# Editing a nanobody against a Janibacter Rieske domain protein

## The starting design

The starting design is a 126-residue nanobody (VHH) modelled against a Rieske domain-containing protein from Janibacter. Structures and the effects of every edit are inferred by computation, not measured.

Target: MSWTTVCDVETIGLDEAVLALVDGEQVAVVRTAGGEVFAVDQRDPYSGAHVMARGIVGTRGDRPCLVSPMYKQVFDLRTGACLDTVGGEERVLPTWPVRVEAGRVLVGSGRNTGATPTSSPEPSPVGA

Starting nanobody: QVQLQESGGGLVAAGGSLRLSCAASGNISSIDSMGWYRQAPGKERELVASIYSDGSTFYADSVKGRFTISRDNAKNTVYLAMASLKPEDTAVYYCAAFAQISGGLSGGFLIYKNYWGQGTQVTVSS

Co-folded model of the target and the binder:
Amino acid sequence: MSWTTVCDVETIGLDEAVLALVDGEQVAVVRTAGGEVFAVDQRDPYSGAHVMARGIVGTRGDRPCLVSPMYKQVFDLRTGACLDTVGGEERVLPTWPVRVEAGRVLVGSGRNTGATPTSSPEPSPVGA
Amino acid sequence: QVQLQESGGGLVAAGGSLRLSCAASGNISSIDSMGWYRQAPGKERELVASIYSDGSTFYADSVKGRFTISRDNAKNTVYLAMASLKPEDTAVYYCAAFAQISGGLSGGFLIYKNYWGQGTQVTVSS
Repeated sequence: MSWTTVCDVETIGLDEAVLALVDGEQVAVVRTAGGEVFAVDQRDPYSGAHVMARGIVGTRGDRPCLVSPMYKQVFDLRTGACLDTVGGEERVLPTWPVRVEAGRVLVGSGRNTGATPTSSPEPSPVGA
Repeated sequence: QVQLQESGGGLVAAGGSLRLSCAASGNISSIDSMGWYRQAPGKERELVASIYSDGSTFYADSVKGRFTISRDNAKNTVYLAMASLKPEDTAVYYCAAFAQISGGLSGGFLIYKNYWGQGTQVTVSS
């Protein structure tokens, strides 16, 4: 796993997203009101548009989320799962490893494109 | 830094028209794209329209055919022409510019973020 320093953490406002270029990839980096930092693809998997850093940071219950500027899709920032899928095709917003070290945001090379547990219909803590 | 000044909001009867303006100043060369968002009471802010550097545009489904975004590059101003207004269009309208900040800590990384205007109220009466 390689790590790329992209900015000072305070460059990203609370409930704000920024676009960072990481090894030729477009990555949206989000800092929540609680100070957690997340990294996801800039590309919206439904529309194909590179817009996620223009989205709105918020929550759904306890889940930090990013609302696509196309406003129809809400993505869980921890898992990339779309929270508002209405019986249709599930598409995941890929996530990137991220950490804060000495006040700096680092994005890791291990992009996660896989399915998430929150898409399971099995009995789970989220009350199926 | 980028500063945005909105104007053109107000009260209008249903079926009427308004034209919003957003003048950009400051580090204008850093702007990648501009757009309009709106926030109605009790709702989350939503994208209404965008205009990108190549001139392409995007519209939310709820406003397609009624709203037109345009740009005057000489004035660094983006407009939202709103026609056939409905009470559902009542909201605070925010101009946004997606613009580059000075590069990251090392390696010349480019960071982009939204800059926001203060908002202008649009109220559509029935």

Numbering runs sequentially along each chain, not by an antibody scheme. The nanobody's CDR3 lies along the target strand from E16 to L21, while CDR1 and CDR2 meet target R54 and M70. The framework also takes part, reaching target R54, I56, R60 and P69. Each candidate edits the current lead, initially this design, and is compared with it.

## Candidate 1: F98→H/Y112→L

In CDR3, F98 rests against target L19, A53 and R54, while Y112 contacts L19 through its side chain and a backbone hydrogen bond. Modeling suggests a large loss of affinity. No reliable pose emerges, and the two edits cannot be judged separately.

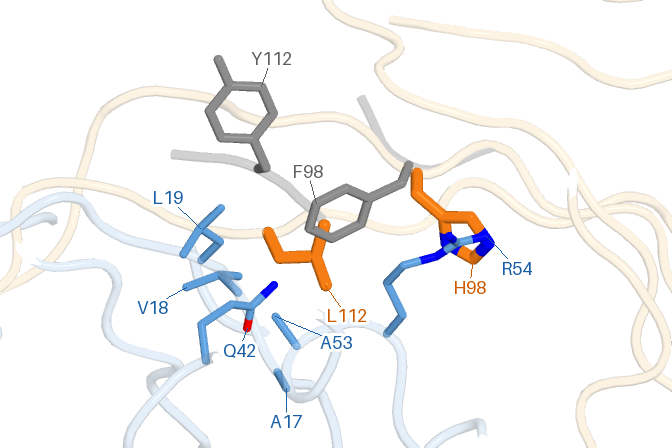
F98→H/Y112→L overlaid on the lead's pose near target L19, A53 and R54, with old side chains gray, new ones orange and target residues blue. Each close-up shows one of several predicted models, with close polar atoms joined by dashes; the text counts only contacts that most of the models share.

## Candidate 2: Y52→T

Y52, in CDR2, lies against target R54. The variant complex is predicted to be much tighter and becomes the current lead. T52 makes no lasting target contact, and binder S33 loses its hydrogen bond to R54. Lost contacts do not explain a gain, though the bulky ring may have crowded the arginine.

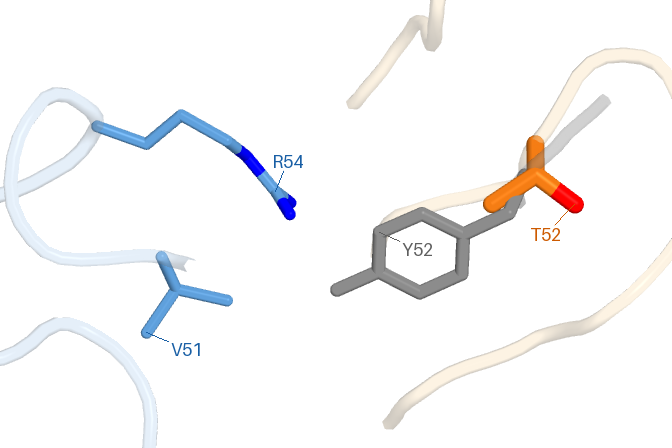
Y52→T beside target V51 and R54.

## Candidate 3: F58→N

F58, also in CDR2, sits against target M70. Predicted binding is far worse than the lead's. N58 still reaches M70, but a small polar amide is probably a poor substitute for an aromatic ring against methionine.

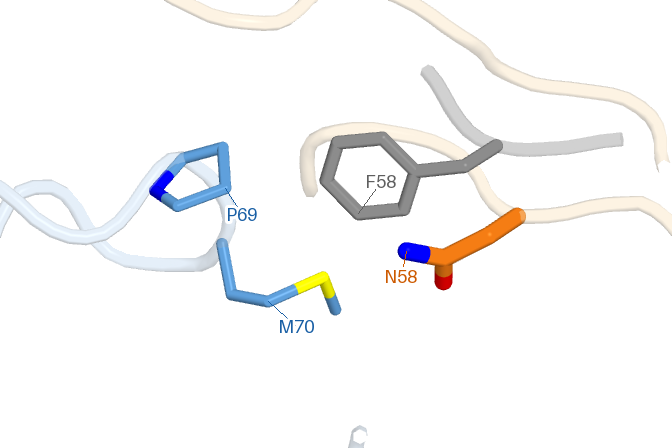
F58→N beside target P69 and M70.

## Candidate 4: G104→S/L110→G

In CDR3, G104 has no stable target contact, and L110 now only grazes target L19, A20 and L21. Modeling suggests a gain in affinity, and both edits are carried forward. S104 stays clear of the target and G110 just brushes L19, so the benefit may lie in loop shape.

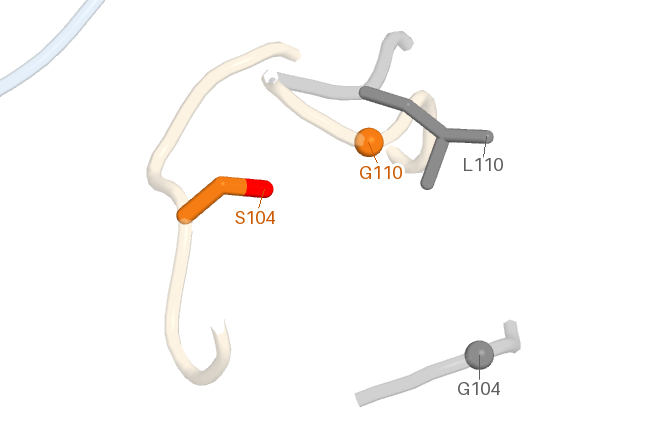
G104→S/L110→G, with no target residue close enough to draw.

## Candidate 5: G110→D/I111→K

G110 skims target L19, while its CDR3 neighbor I111 nestles against target V6, C7 and V18. The complex is predicted to be much weaker, with no dependable pose. Introducing charges beside this nonpolar patch is a plausible cause.

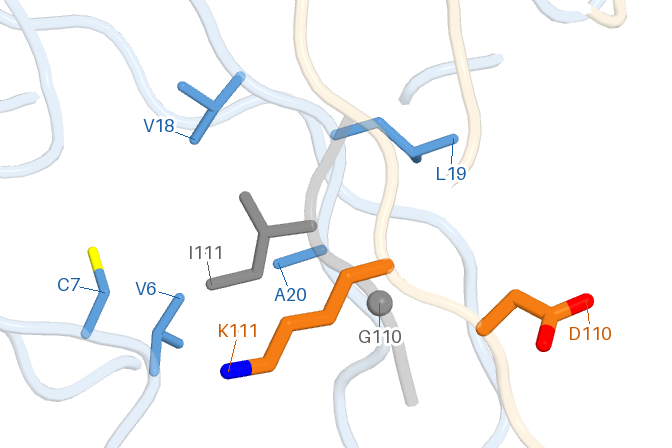
G110→D/I111→K overlaid on the lead's pose near target V6, C7, V18 and L19.

## Candidate 6: I101→R

I101, in CDR3, lightly touches target T11 and V18. Computed binding is far worse. R101 finds no steady partner, binder I111 loses target V6, and binder K113 gains target V18. These small shifts hardly explain the drop, although isoleucine may help organize the loop.

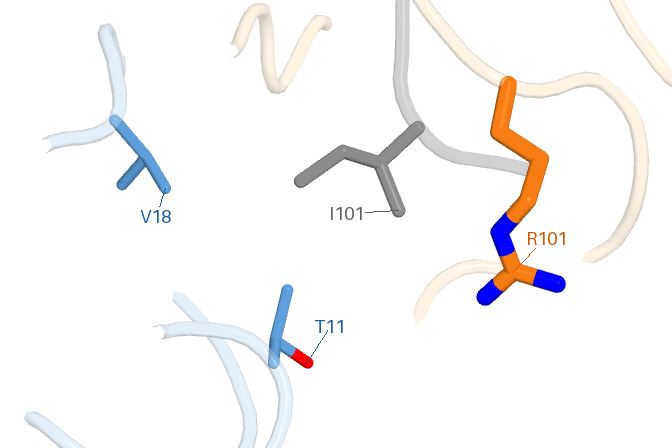
I101→R near target T11 and V18.

## Candidate 7: I111→L/K113→R

I111 covers target V6, C7 and V18, while K113, also in CDR3, lies against target E16 and forms a salt bridge with it. Modeling suggests a loss of affinity. L111 contacts C7 and A20 instead, and R113 keeps the bridge without the close packing. Both edits preserve chemical class, so shape probably matters.

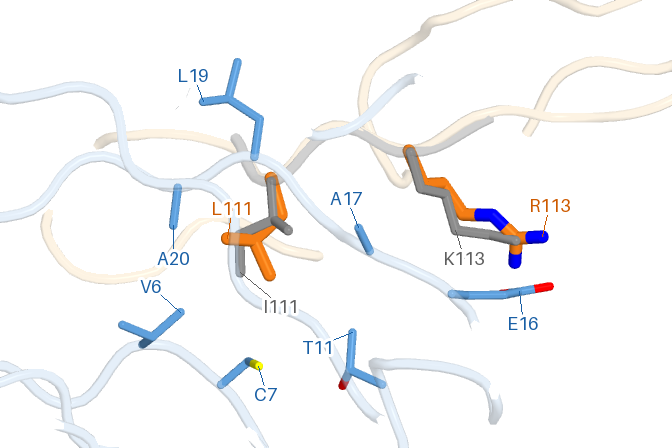
I111→L/K113→R among target V6, C7, E16 and A20.

## Candidate 8: S50→W/S106→R

S50, in CDR2, hydrogen-bonds to target R54, and S106, in CDR3, brushes target T5, V6 and L21. The complex is predicted to be tighter, so this candidate becomes the current lead. W50 packs against R54, while R106 only grazes T5. Tryptophan is a good partner for arginine's flat, charged group, which may explain the gain, but neither edit is tested alone.

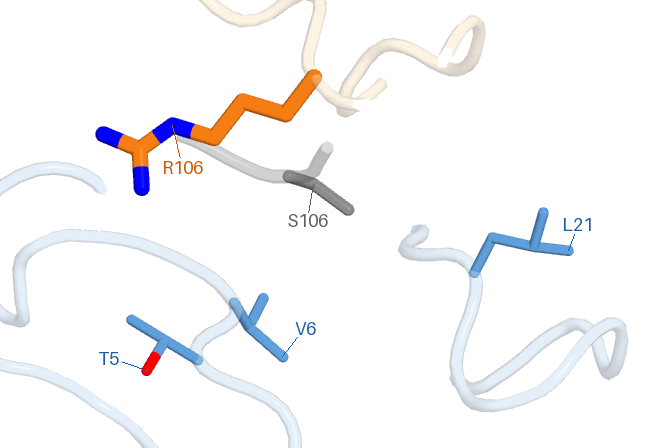
S106→R near target T5, V6 and L21.

## Candidate 9: F98→Q/Y112→L

F98 spans target L19, A53 and R54, and Y112 holds target L19. Predicted binding is far below the lead's. Q98 retains only R54, L112 keeps both kinds of contact with L19, and binder K113 loses target E16. New contacts with target A20 and A53 apparently cannot compensate.

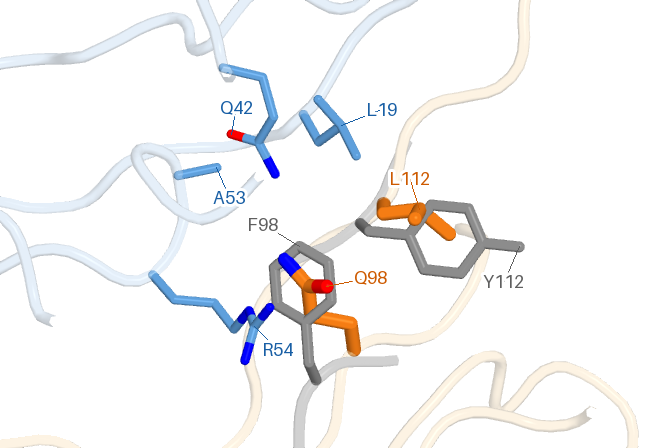
F98→Q/Y112→L beside target L19, A53 and R54.

## Candidate 10: F58→R/R106→I

F58 lies on target M70, and R106 skims target T5. Modeling suggests reduced affinity. R58 still meets M70, and I106 lightly touches target T5 and V6. As with F58→N, losing the ring may be the cost, though the second edit leaves this uncertain.

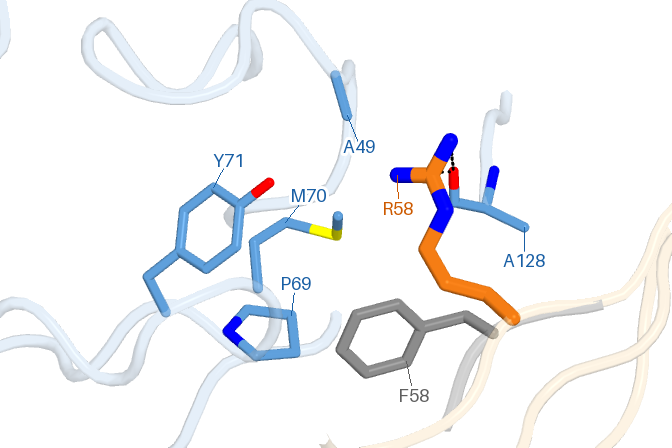
F58→R beside target P69, M70 and Y71.

## Candidate 11: W50→D/K113→H

W50 leans on target R54, and K113 pairs with target E16. The complex is predicted to be far weaker. D50 bridges to R54 and contacts target V51, while H113 meets target V18 instead of E16. The nanobody shifts, and framework Y37 and E44 lose their hold on target R54, I56 and R60. The new salt bridge seems a poor trade for those lost contacts.

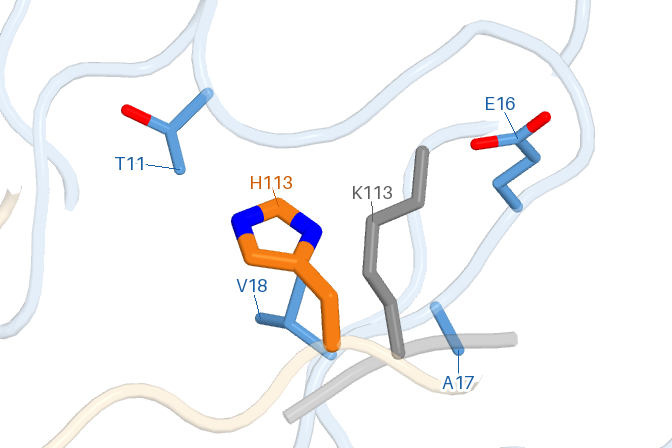
K113→H near target E16 and V18.

## Candidate 12: F58→G/F98→V

F58 covers target M70, and F98 covers target L19, A53 and R54. Computed binding is much worse, and no pose is trustworthy. Removing both rings probably strips too much nonpolar surface from the interface.

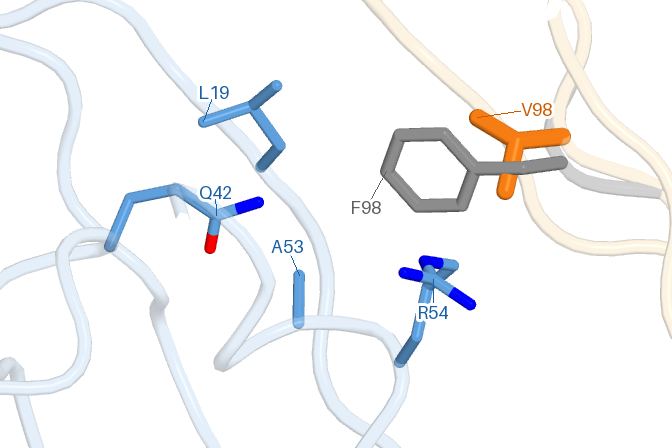
F98→V overlaid on the lead's pose near target L19, A53 and R54.

## Candidate 13: Y112→L

Y112 both packs against target L19 and hydrogen-bonds to its backbone. Modeling suggests a steep fall in affinity. L112 keeps the hydrogen bond but not the packing, and binder I111 and K113 lose packing against target V6 and E16, respectively. The tyrosine may help seat this whole stretch. This edit alone could account for candidates 1 and 9, so they say little about F98.

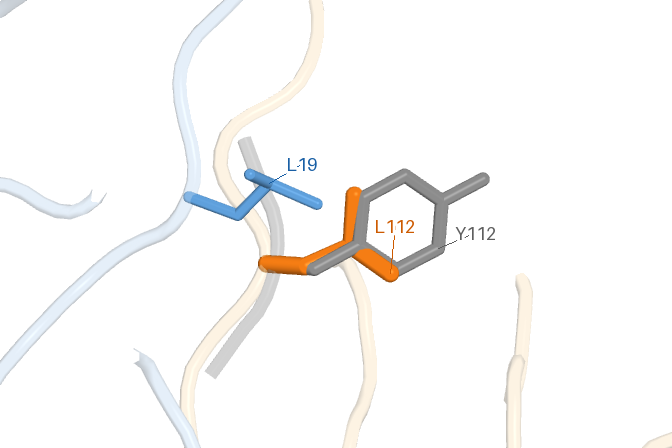
Y112→L beside target L19.

## Candidate 14: K113→R

K113 lies against target E16 and pairs with its charge. The complex is predicted to be much weaker, with no reliable pose. Positive charge is evidently not enough, and lysine's slimmer tip may fit better. Arginine did form the bridge in candidate 7, but alongside L111 and in an earlier lead.

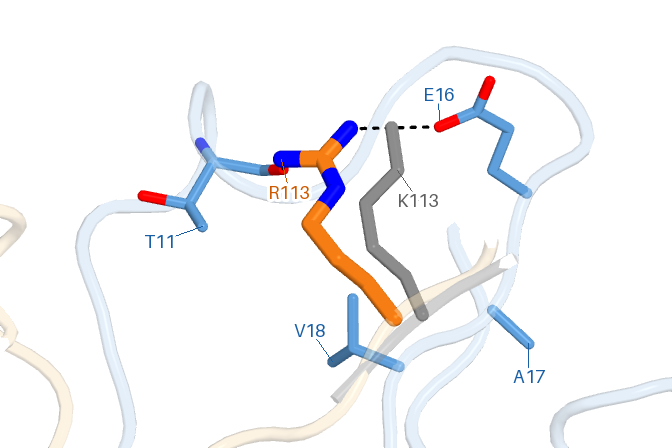
K113→R overlaid near target T11, E16 and V18.

## Candidate 15: F109→M/K113→A

F109, in CDR3, now rests on target A20 and L21, while K113 holds target E16. Predicted binding is far worse, and the pose is unresolved. Alanine cannot form the salt bridge, which may be reason enough, so methionine's effect is unknown.

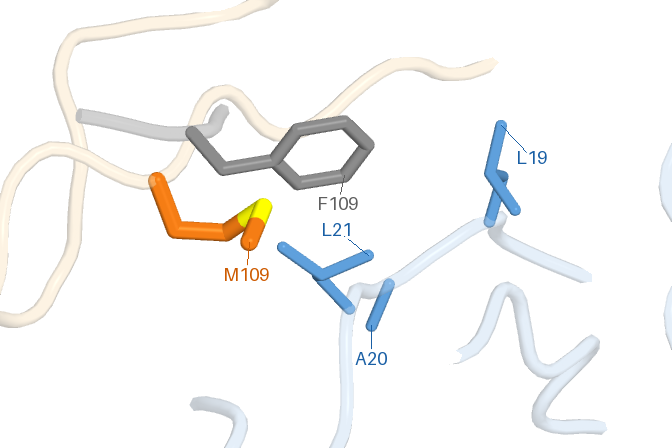
F109→M overlaid on the lead's pose near target L19, A20 and L21.

## Candidate 16: I101→P/N114→L

In CDR3, I101 grazes target T11 and V18, and N114 grazes target R54. Modeling suggests a large loss of affinity. P101 has no steady contact, and L114 packs against R54. Binder K113 gains a hydrogen bond to the T11 backbone but loses packing against target E16. Proline may distort the loop, though either edit could be responsible.

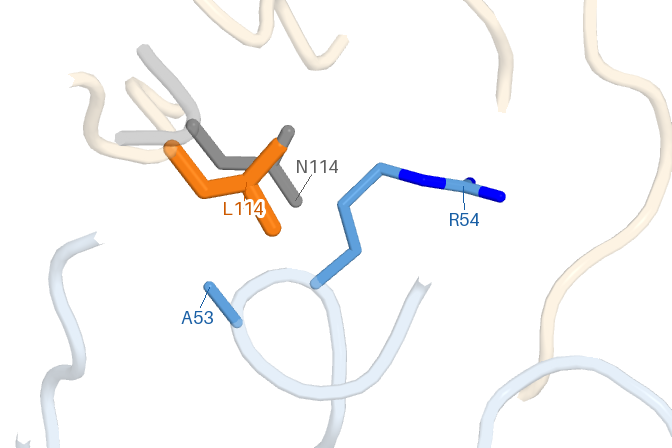
N114→L beside target A53 and R54.

## Candidate 17: I101→L/F109→L

I101 brushes target T11 and V18, and F109 covers target A20 and L21. The complex is predicted to be far weaker. L101 only skims T11, L109 keeps only L21, and the pose shifts, with binder K113 losing packing against target E16. Both side chains remain nonpolar, again suggesting that CDR3 depends on shape.

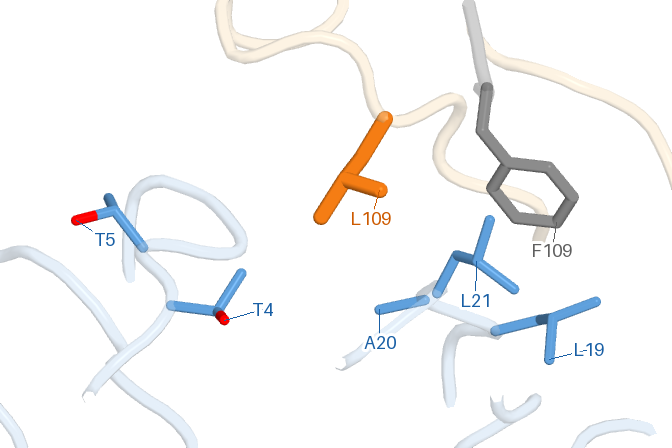
F109→L among target L19, A20 and L21.

## Candidate 18: F98→D/F109→L

F98 contacts target L19, A53 and R54, and F109 contacts target A20 and L21. Computed binding is far below the lead's. D98 forms a salt bridge with R54, and L109 moves to target T4. As in candidate 11, an aspartate pairing with R54 accompanies a shifted pose in which binder Y37 and E44 lose their contacts, a likely source of the loss.

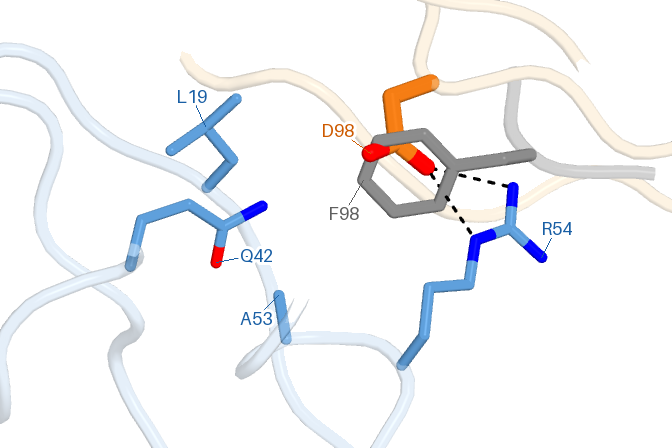
F98→D beside target L19, A53 and R54.

## The final design

Candidate 8 is the best overall, carrying S50→W, Y52→T, G104→S, S106→R and L110→G. Its interface is modelled with confidence, and it is predicted to bind far better than the starting design.

Final nanobody: QVQLQESGGGLVAAGGSLRLSCAASGNISSIDSMGWYRQAPGKERELVAWITSDGSTFYADSVKGRFTISRDNAKNTVYLAMASLKPEDTAVYYCAAFAQISGSLRGGFGIYKNYWGQGTQVTVSS

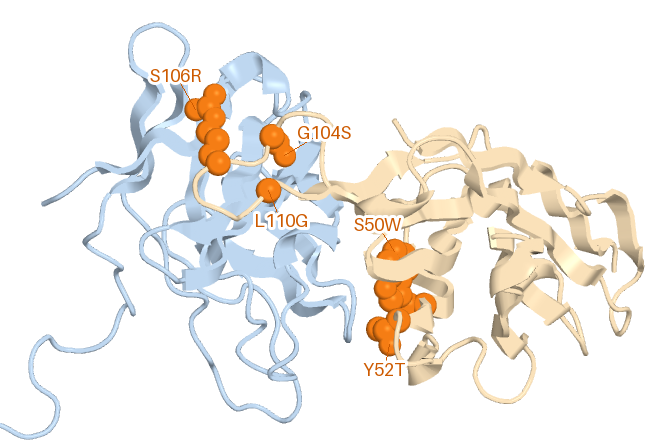
The final complex, with the target pale blue, the binder pale orange and side chains that differ from the start as orange spheres.

## What this target wants

Along the target's E16–L21 strand, the predictions favor a closely fitted CDR3: tyrosine at 112 against L19, lysine at 113 against E16, and, with support only from paired edits, isoleucine at 111 and phenylalanine at 109 on the nonpolar surface. Isoleucine is also preferred at binder position 101, despite its slight contact.

Around target R54, the favored design has aromatic W50 and F98, neither tested alone, and threonine in place of tyrosine at 52. Target M70 appears to prefer phenylalanine at binder position 58. The unedited framework completes the modelled interface, with Y37, R45 and L47 against target R54, I56 and P69, and E44 and E46 forming salt bridges with target R60 and K72.

The predictions argue against trading the aromatic rings at 50 or 98 for aspartate, placing charges at 110 and 111 together, or assuming that a chemically similar residue will fit the CDR3 contacts. Every gain includes an edit at a position with little or no target contact afterward, so the margins of the interface look like the most promising places to edit.